# Minibinder mutants against a fungal short chain dehydrogenase

The target was a short chain dehydrogenase from the Ustilaginomycotina fungi. Its binding site consisted mostly of loops, where hydrophobic patches lay among charged and polar side chains.

Target sequence: MAPNVAIIQGTGSGIGAQVAKQYLSRTGLQVVALSRDASRAKDAILSGDSSLDASRLHTISLDISSEDSYHSAAQEISSRFGDACLKTLWNINGILNAEKNLSQISLEQLQHTFAVNTFSHLLGFKHFVPLIPRGAEAKKIQEGKAENAAEGVLPGDLSVIASLSARVGSIGDNQKGGWYSYRASKAALNQLIKTLSKELELRSVPAISVGLHPGTVRSQLSKDFTGGEGSDKPLDKSKGQFEASEAAKNLVDVVSGLKKADNGTFRDYKNDVIPW

Starting minibinder, 68 residues: SGSDVDEESLKEFYSQLTPEQKAIFEEAMDEEGDSDMPMVLLAFLQELEKRGDPDVEELWERVNKLKF

Modelled complex:
């Protein structure tokens, strides 16, 4: 059976909800949205757009601190859609725990930052990557013989594993310092993205693993929204500033053009390669 | 990025800034736009500290209350 499922981890708000919305509106995929609060995620994805096909949205609660919840989510997905269903996996979880300087690094906050920014992505790989087609079905995909429910939006011959990292996780690009745990957690994520890319290649899995950087994502801070105290200054796309909906569209568009040779790369919203 | 900041959380944070602090925040957006919101916040706080803004220690703590 051709893979027809998008799994998105981190859909409670923001970029994750908008990526789910992109796949619902632009493809025939079944969209599985994972979040701590499934009902809030459903509202965030569907809100304000009655044209979306809600029958293709499936929300599942996920607790990133519980590996059993990853196992249970993977079992539920497999029972609904089959054990060779995965067309794309997006891992979007991320937080900032602020550290002014070295003296403010707390072990508890550091552990929490890595649990969200790094370990949750790795657990997503561990439990959901096995849902990519293997054996005879993988061979059909590699030969271009499988249906593509996401034609024009995802490559027909590959599943895509996309992890939201950040430019500041690039060791090569680090000019400004700051944010020890944030930078370290994203650099560690970058290593995991790369390591997975090598395992996929070694095992001839029809999939690629890429890291993505969305730019600076914020809502407009207009005066009407903030009770008259906001800013009328528009977001400047030439400086990498986007609302979450546009950031998600940019990243989905980047992914739509990826090929097997792009496996194990880190890219921004313009599809420029970022050094690891 | 490890995600965007929650829209309502950021709007609340921004709405409580003084006009001077808002201007500095917008400058940080322009200068760090190719990075991510955490780097914008860092640049903002570092500039406030450089200027001796009396609210800077409180603002460091409020950044930790932002939802991501």
């Amino acid at each position: 059976m051709a893979p027809n499922v998008a799994i998105i981890q981190g859909t409670g708000s923001g970029i994750g909800a908008q990526v789910a919305k992109q796949y619902l509106s632009r493809t025939g995929l079944q969209v599985v949205a994972l979040s701590r609060d499934a009902s809030r995620a459903k509202d965030a994805i569907l809100s304000g757009d009655s044209s979306l096909d809600a029958s293709r949205l499936h929300t599942i609660s996920l607790d990133i601190s519980s590996e059993d919840s990853y196992h249970s989510a993977a079992q539920e997905i497999s029972s609904r859609f089959g054990d060779a269903c995965l067309k794309t996996l997006w891992n979007i979880n991320g937080i900032l725990n602020a550290e002014k300087n070295l003296s403010q690094i707390s072990l508890e906050q550091l552990q929490h930052t890595f649990a969200v920014n790094t370990f949750s992505h790795l657990l997503g790989f561990k439990h959901f990557v096995p849902l990519i087609p293997r054996g005879a079905e993988a061979k059909k995909i590699q030969e271009g013989k499988a249906e593509n429910a996401a034609e024009g939006v995802l490559p027909g011959d590959l599943s895509v594993i996309a992890s939201l990292s950040a430019r500041v996780g690039s060791i090569g690009d680090n000019q400004k310092g700051g944010w020890y745990s944030y930078r370290a957690s994203k650099a560690a994520l970058n290593q995991l993205i790369k390591t997975l890319s090598k395992e996929l290649e070694l095992r001839s899995v029809p999939a690629i693993s890429v890291g993505l950087h969305p730019g600076t994502v914020r809502s407009q801070l207009s005066k009407d929204f903030t009770g008259g105290e906001g800013s009328d200054k528009p977001l400047d796309k030439s400086k990498g500033q986007f609302e979450a909906s546009e950031a998600a569209k940019n990243l989905v568009d980047v992914v739509s053009g990826l090929k097997k040779a792009d496996n194990g790369t880190f890219r921004d919203y313009k599809n420029d390669v970022i050094p690891w | 990025s490890g995600s965007d900041v929650d829209e309502e959380s950021l709007k609340e944070f921004y709405s409580q800034l003084t006009p001077e602090q808002k201007a500095i925040f917008e400058e940080a957006m322009d200068e760090e736009g190719d990075s991510d919101m955490p780097m914008v916040l860092l640049a903002f706080l570092q500039e406030l500290e450089k200027r001796g803004d009396p609210d800077v220690e409180e603002l460091w703590e409020r950044v930790n209350k932002l939802k991501f």

All structures and binding outcomes were computational predictions, and none was measured. Each mutant was made from and compared with the template, the best design at that point. Mutated residues belong to the binder, and their contact partners to the target.

## 1. Ser3

The first mutant had glycine in place of Ser3, a loop residue without a stable target contact. With this mutation, the binder was predicted to match the template, which was retained. Gly3 only grazed Tyr182 and Val217, suggesting that little depended on this side chain.

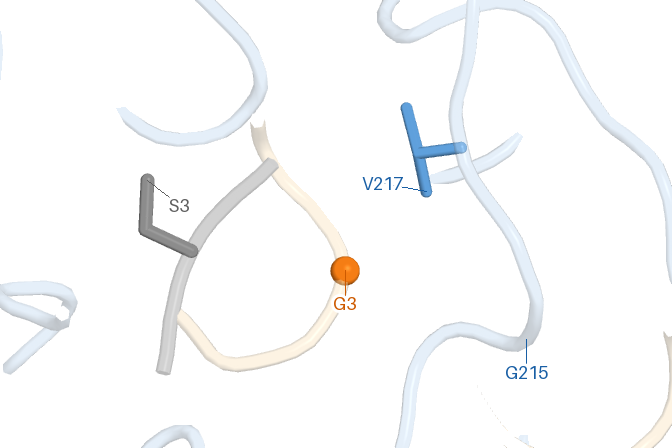
Glycine (orange) in place of Ser3 (gray) near target Gly215 and Val217 (blue), with the old binder overlaid on the new pose. Dashes in these pictures mark polar contacts in a single prediction; a bond that most other predictions lack is treated as absent in the text.

## 2. Asp6 and Pro38

This mutant combined leucine in place of Asp6 with isoleucine in place of Pro38. Loop residue Asp6 had no consistent partner, while Pro38, in helix 3, lay against Leu96 and Tyr182 and hydrogen-bonded through its backbone to Trp179. The prediction flagged a possible affinity loss, and the pair was dropped. The binder could not be placed reliably, and neither mutation could be singled out.

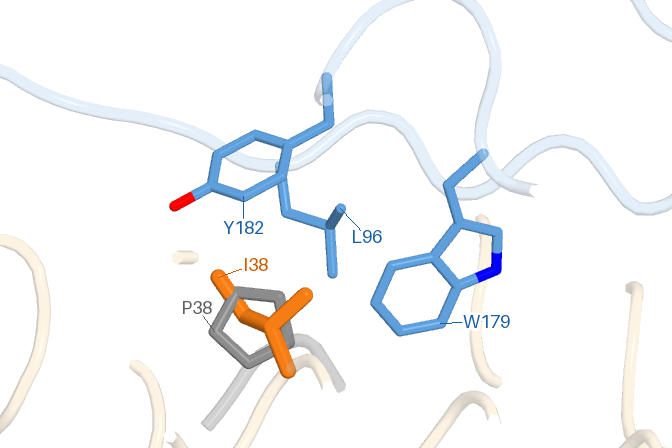
Isoleucine in place of Pro38, near target Leu96, Trp179 and Tyr182.

## 3. Ser1

Glycine went in place of Ser1, which lightly touched residues including Ile92, Leu164 and Tyr182. This left an equally good predicted binder, so the template stayed. Gly1 brushed Ile92, Asn93, Gly94 and Leu164, apparently trading one loose arrangement for another.

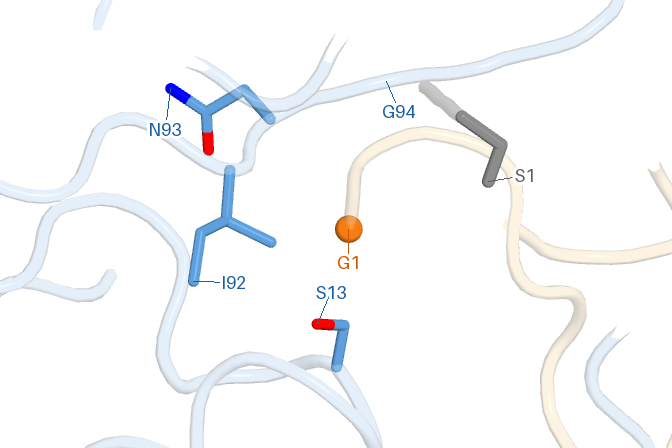
Glycine in place of Ser1, near target Ile92, Asn93 and Gly94, with the old binder overlaid on the new pose.

## 4. Asp4

Tryptophan went in place of Asp4, a loop residue that rested on Gly14 and Ile15 and hydrogen-bonded to the Ile15 backbone. With tryptophan, the modelled binder matched the template and was not adopted. The pose shifted, and Trp4 met Ile15, Pro214, Ser219, Gln220, Ala244 and Ala247. Contacts lost by binder Met29 and Asp30 may have offset that packing.

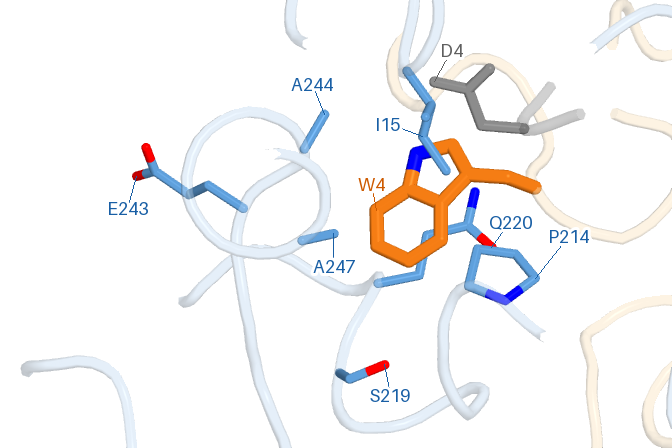
Tryptophan in place of Asp4, near target Ile15, Pro214 and Ala244.

## 5. Leu42 and Val63

Lysine in place of Leu42 came with leucine in place of Val63. Leu42, in helix 3, sat against Gly178 and Trp179, while Val63, in helix 4, skimmed Leu96 and Ala98. The pair was flagged for a predicted affinity loss and discarded. No dependable pose emerged. A charge beside Trp179 may have been unfavorable, but neither mutation was tested alone.

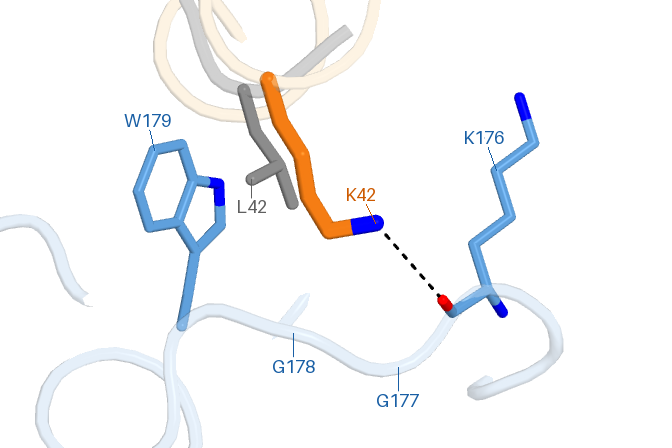
Lysine in place of Leu42, near target Gly178 and Trp179.

## 6. Asp34

Leucine went in place of Asp34. This loop aspartate formed a salt bridge with Arg167, a hydrogen bond with Tyr269 and backbone hydrogen bonds with Arg167, His213 and Lys239, though it lay near the like-charged Asp268. The mutation left a weaker predicted binder and was rejected. Its placement was uncertain, but losing the polar side chain probably outweighed any relief of repulsion.

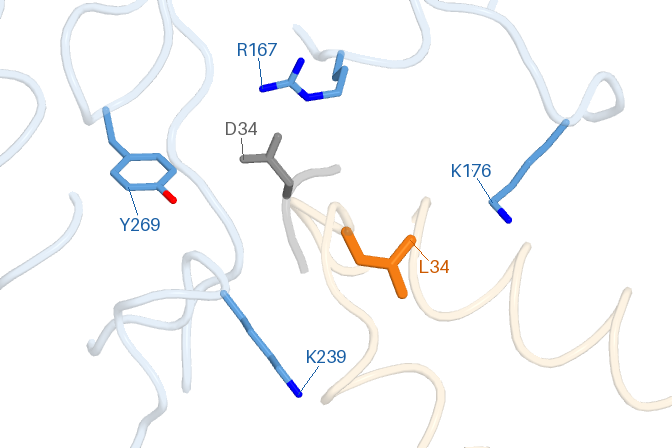
Leucine in place of Asp34, near target Arg167, Lys239 and Tyr269.

## 7. Asp30

Glycine went in place of Asp30, which formed salt bridges from helix 2 to Lys233 and Lys239 and hydrogen-bonded to Gln241. With glycine, the binder was predicted to underperform the template, so aspartate stayed. The complex was poorly defined. Removing a well-positioned carboxylate was a likely cost, and glycine may also have loosened the helix.

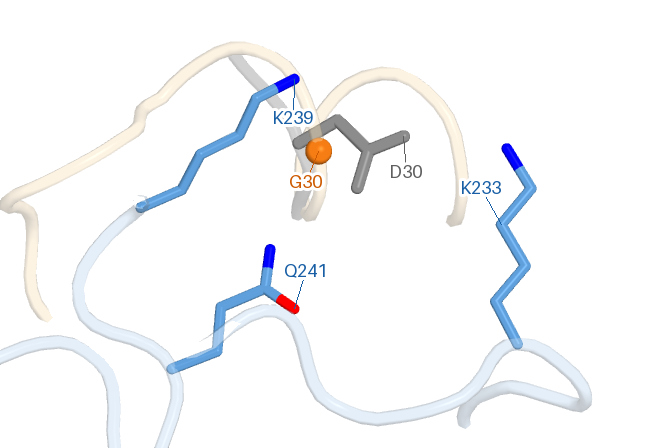
Glycine in place of Asp30, near target Lys233, Lys239 and Gln241.

## 8. Glu26

Tyrosine went in place of Glu26, a helix 2 residue salt-bridged to Arg218. The prediction flagged a possible affinity gain, and this mutant became the template. Tyr26 lay against Asp232 and Lys233 and hydrogen-bonded to Asp232, while binder Pro19 gained contacts with Glu229 and Gly230. A ring with a polar tip apparently suited this target loop well enough to repay the lost salt bridge.

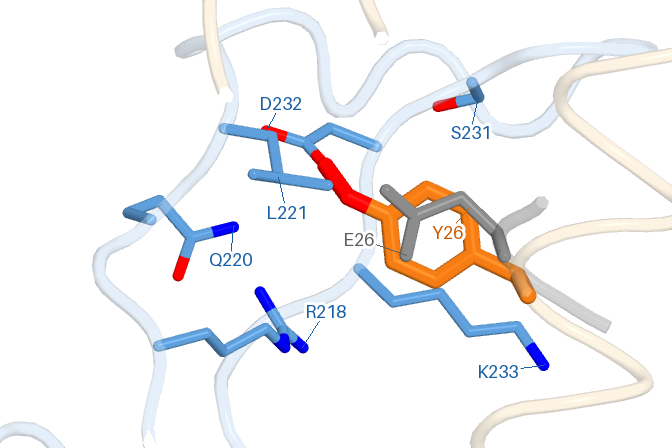
Tyrosine in place of Glu26, near target Arg218, Asp232 and Lys233.

## 9. Leu10

Phenylalanine went in place of Leu10, which leaned on Leu221 from helix 1. The mutation left a stronger predicted binder and was carried forward with Tyr26. Phe10 kept the Leu221 contact and also reached Arg218, and binder Gly2 gained backbone hydrogen bonds to Gly94 and Tyr182. The larger ring probably covered the surface between the target's leucine and arginine more fully.

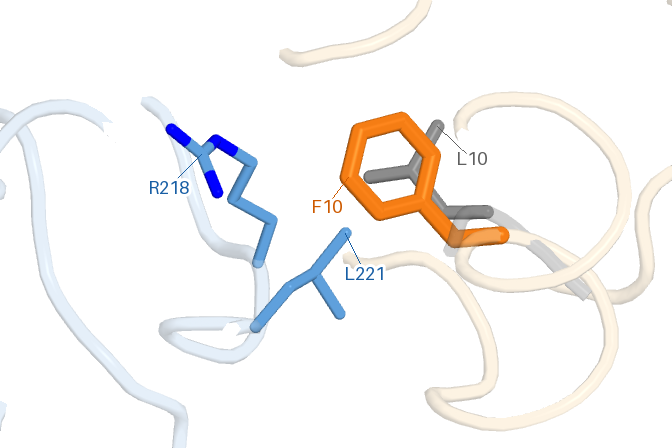
Phenylalanine in place of Leu10, near target Arg218 and Leu221.

## 10. Met29

Leucine went in place of Met29, a helix 2 residue that nestled against Thr216, Arg218 and Gln241. With leucine, the modelled binder underperformed the template, so methionine remained. Leu29 preserved the packing and backbone hydrogen bond with Gln241 but lost Thr216 and Arg218. The shorter, branched side chain seemed to lack methionine's reach.

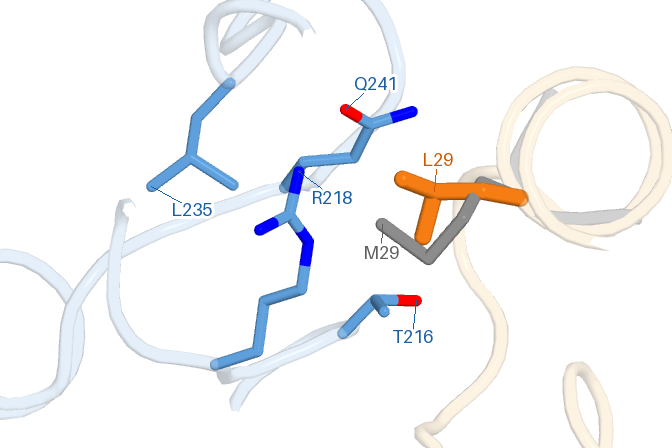
Leucine in place of Met29, near target Thr216, Arg218 and Gln241.

## 11. Leu41

Arginine went in place of Leu41, a helix 3 residue in only glancing contact with Leu96 and Trp179. It was flagged for a large predicted affinity loss and dropped. No trustworthy pose was found, and the faint original contacts did not explain so large an effect. A long, charged side chain may have disturbed the binder's own packing.

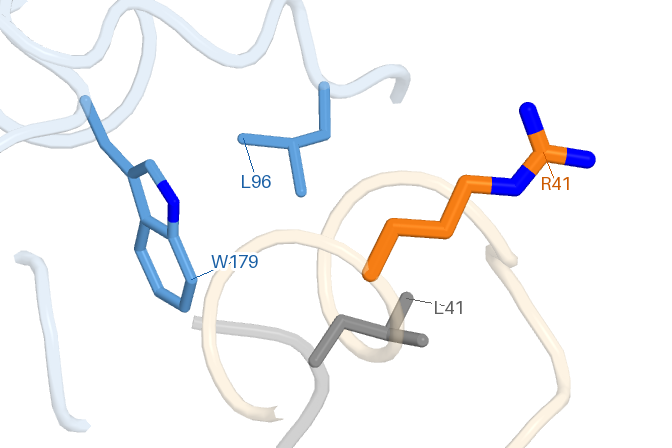
Arginine in place of Leu41, near target Leu96 and Trp179.

## 12. Ser1 and Trp60

This mutant had leucine in place of Ser1 and glutamate in place of Trp60. In this template, Ser1 touched Ile92 and Leu164 and made backbone hydrogen bonds with Ile92 and Lys186. Trp60, in helix 4, lay against Lys100 and Trp179. The pair left a far weaker predicted binder and was rejected. The binding mode was unresolved. Losing tryptophan's broad surface was a plausible cause, although the two effects could not be separated.

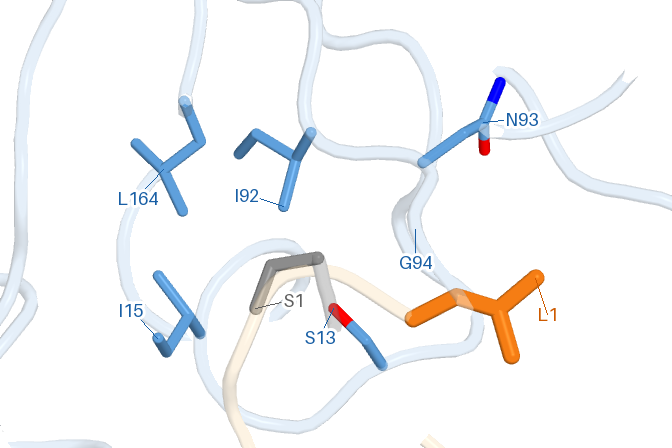
Leucine in place of Ser1, near target Ile92 and Leu164, with the mutant overlaid on the template's pose.

## 13. Gly2 and Pro38

Asparagine in place of Gly2 accompanied phenylalanine in place of Pro38. The Gly2 backbone hydrogen-bonded to Gly94 and Tyr182, while Pro38 contacted Leu96, Trp179 and Tyr182. With both mutations, the binder was predicted to fall far below the template, and neither was kept. The mutant had no credible pose. Either larger side chain could have crowded the site, and neither Pro38 mutant isolated that position.

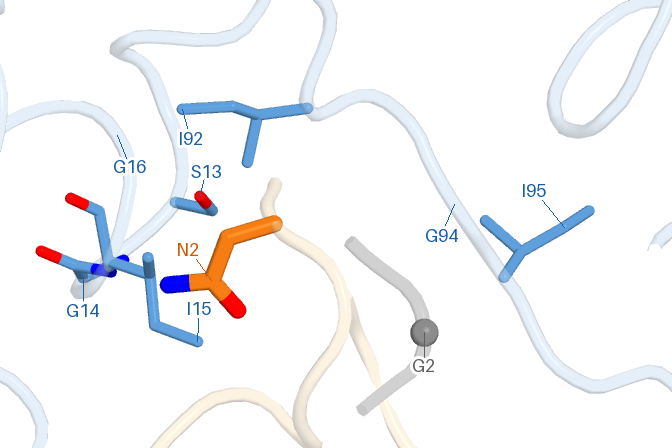
Asparagine in place of Gly2, near target Ile15, Gly16 and Gly94, with the mutant overlaid on the template's pose.

## 14. Asp30

Glutamate went in place of Asp30, which still paired with Lys233 and Lys239. The prediction flagged a large possible affinity loss, and the template stood. Glu30 kept the Lys239 salt bridge, lost Lys233 and came close to the like-charged Asp236. The extra methylene probably misplaced the carboxylate, suggesting that charge alone was insufficient here.

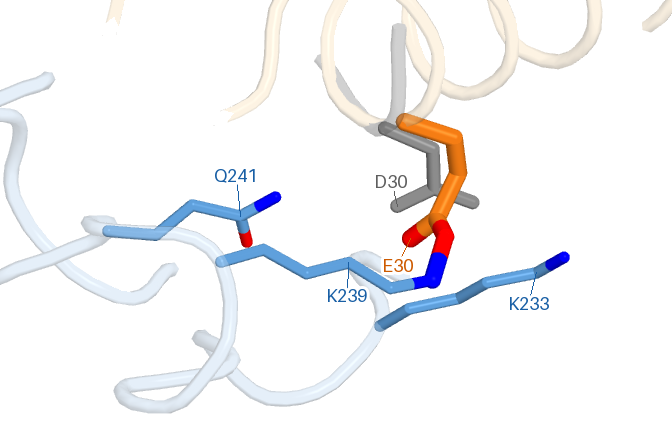
Glutamate in place of Asp30, near target Lys233, Lys239 and Gln241.

## 15. Ser3 and Met37

Glycine in place of Ser3 was combined with phenylalanine in place of Met37. Ser3 now touched Pro214 and hydrogen-bonded to the Ser165 backbone, while Met37, in helix 3, rested on Thr216 and Arg218. The pair left a stronger predicted binder, which became the template. Gly3 made only light contacts, Phe37 kept methionine's partners, and binder Phe25 gained contact with Arg218. Fuller packing around that arginine may have helped. Gly3 had been neutral alone, but in an earlier template, so Phe37 could not take sole credit.

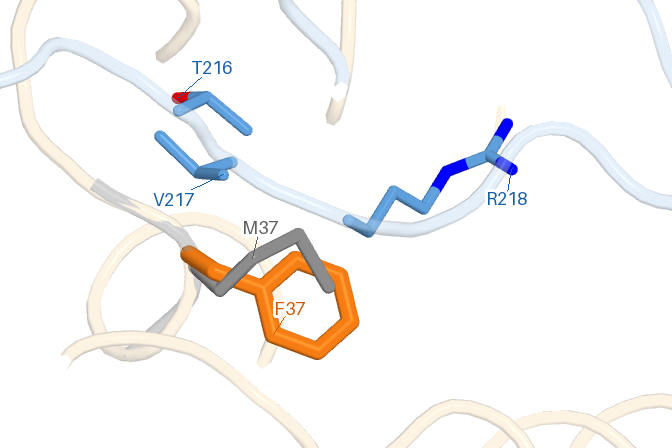
Phenylalanine in place of Met37, near target Thr216, Val217 and Arg218.

## 16. Tyr14

Isoleucine went in place of Tyr14, which lay against Leu221 and Thr226 from helix 1. With isoleucine, the binder was predicted to underperform the template, so tyrosine stayed. Ile14 touched Phe225 instead, and binder Phe25 lost its Arg218 contact. The smaller side chain probably could not span the same surface.

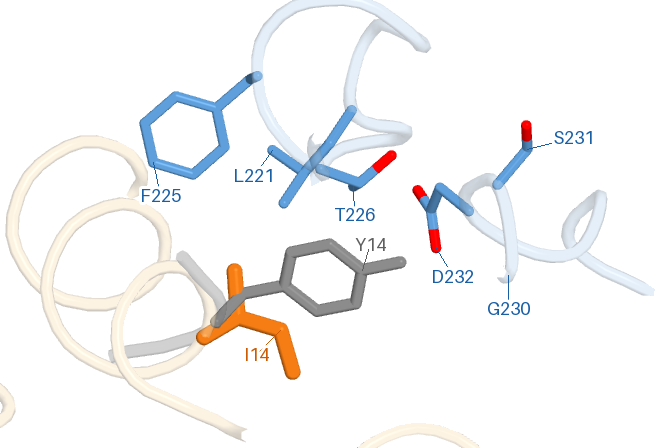
Isoleucine in place of Tyr14, near target Leu221, Phe225 and Thr226.

## The resulting design

Mutant 15 was the best overall, carrying Gly3, Phe10, Tyr26 and Phe37. It was predicted to bind far better than the starting design, with a confidently modelled interface.

Final sequence: SGGDVDEESFKEFYSQLTPEQKAIFYEAMDEEGDSDFPMVLLAFLQELEKRGDPDVEELWERVNKLKF

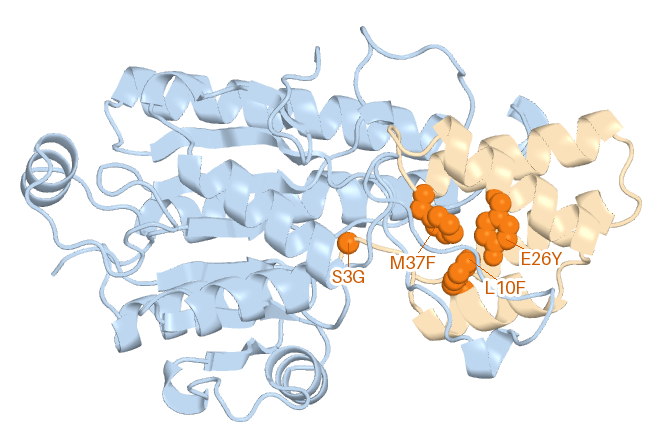
The whole final complex, with the target pale blue, the binder pale orange and side chains that differ from the start as orange spheres.

## What this target wants from a binder

The predictions favored large side chains along the target stretch from Thr216 to Lys233. Binder Phe10, Phe25, Phe37 and the flexible Met29 gathered around target Arg218. Binder Tyr14 covered target Leu221 and Thr226, and binder Tyr26 combined packing with hydrogen bonding at target Asp232 and Lys233.

They also favored short acidic side chains facing basic ones: binder Asp30 with target Lys233 and Lys239, and binder Asp34 with target Arg167. Near target Leu96 and Trp179, the best design kept the binder's hydrophobic Pro38, Leu41, Leu42 and Trp60, although only Leu41 was tested alone. Single mutations at binder positions 1, 3 and 4 made little predicted difference.

Within the binder, the predictions argued against lengthening or removing the Asp30 side chain, making Asp34 hydrophobic, using shorter branched residues at positions 14 and 29, and introducing charge at position 41 and possibly at 42 and 60.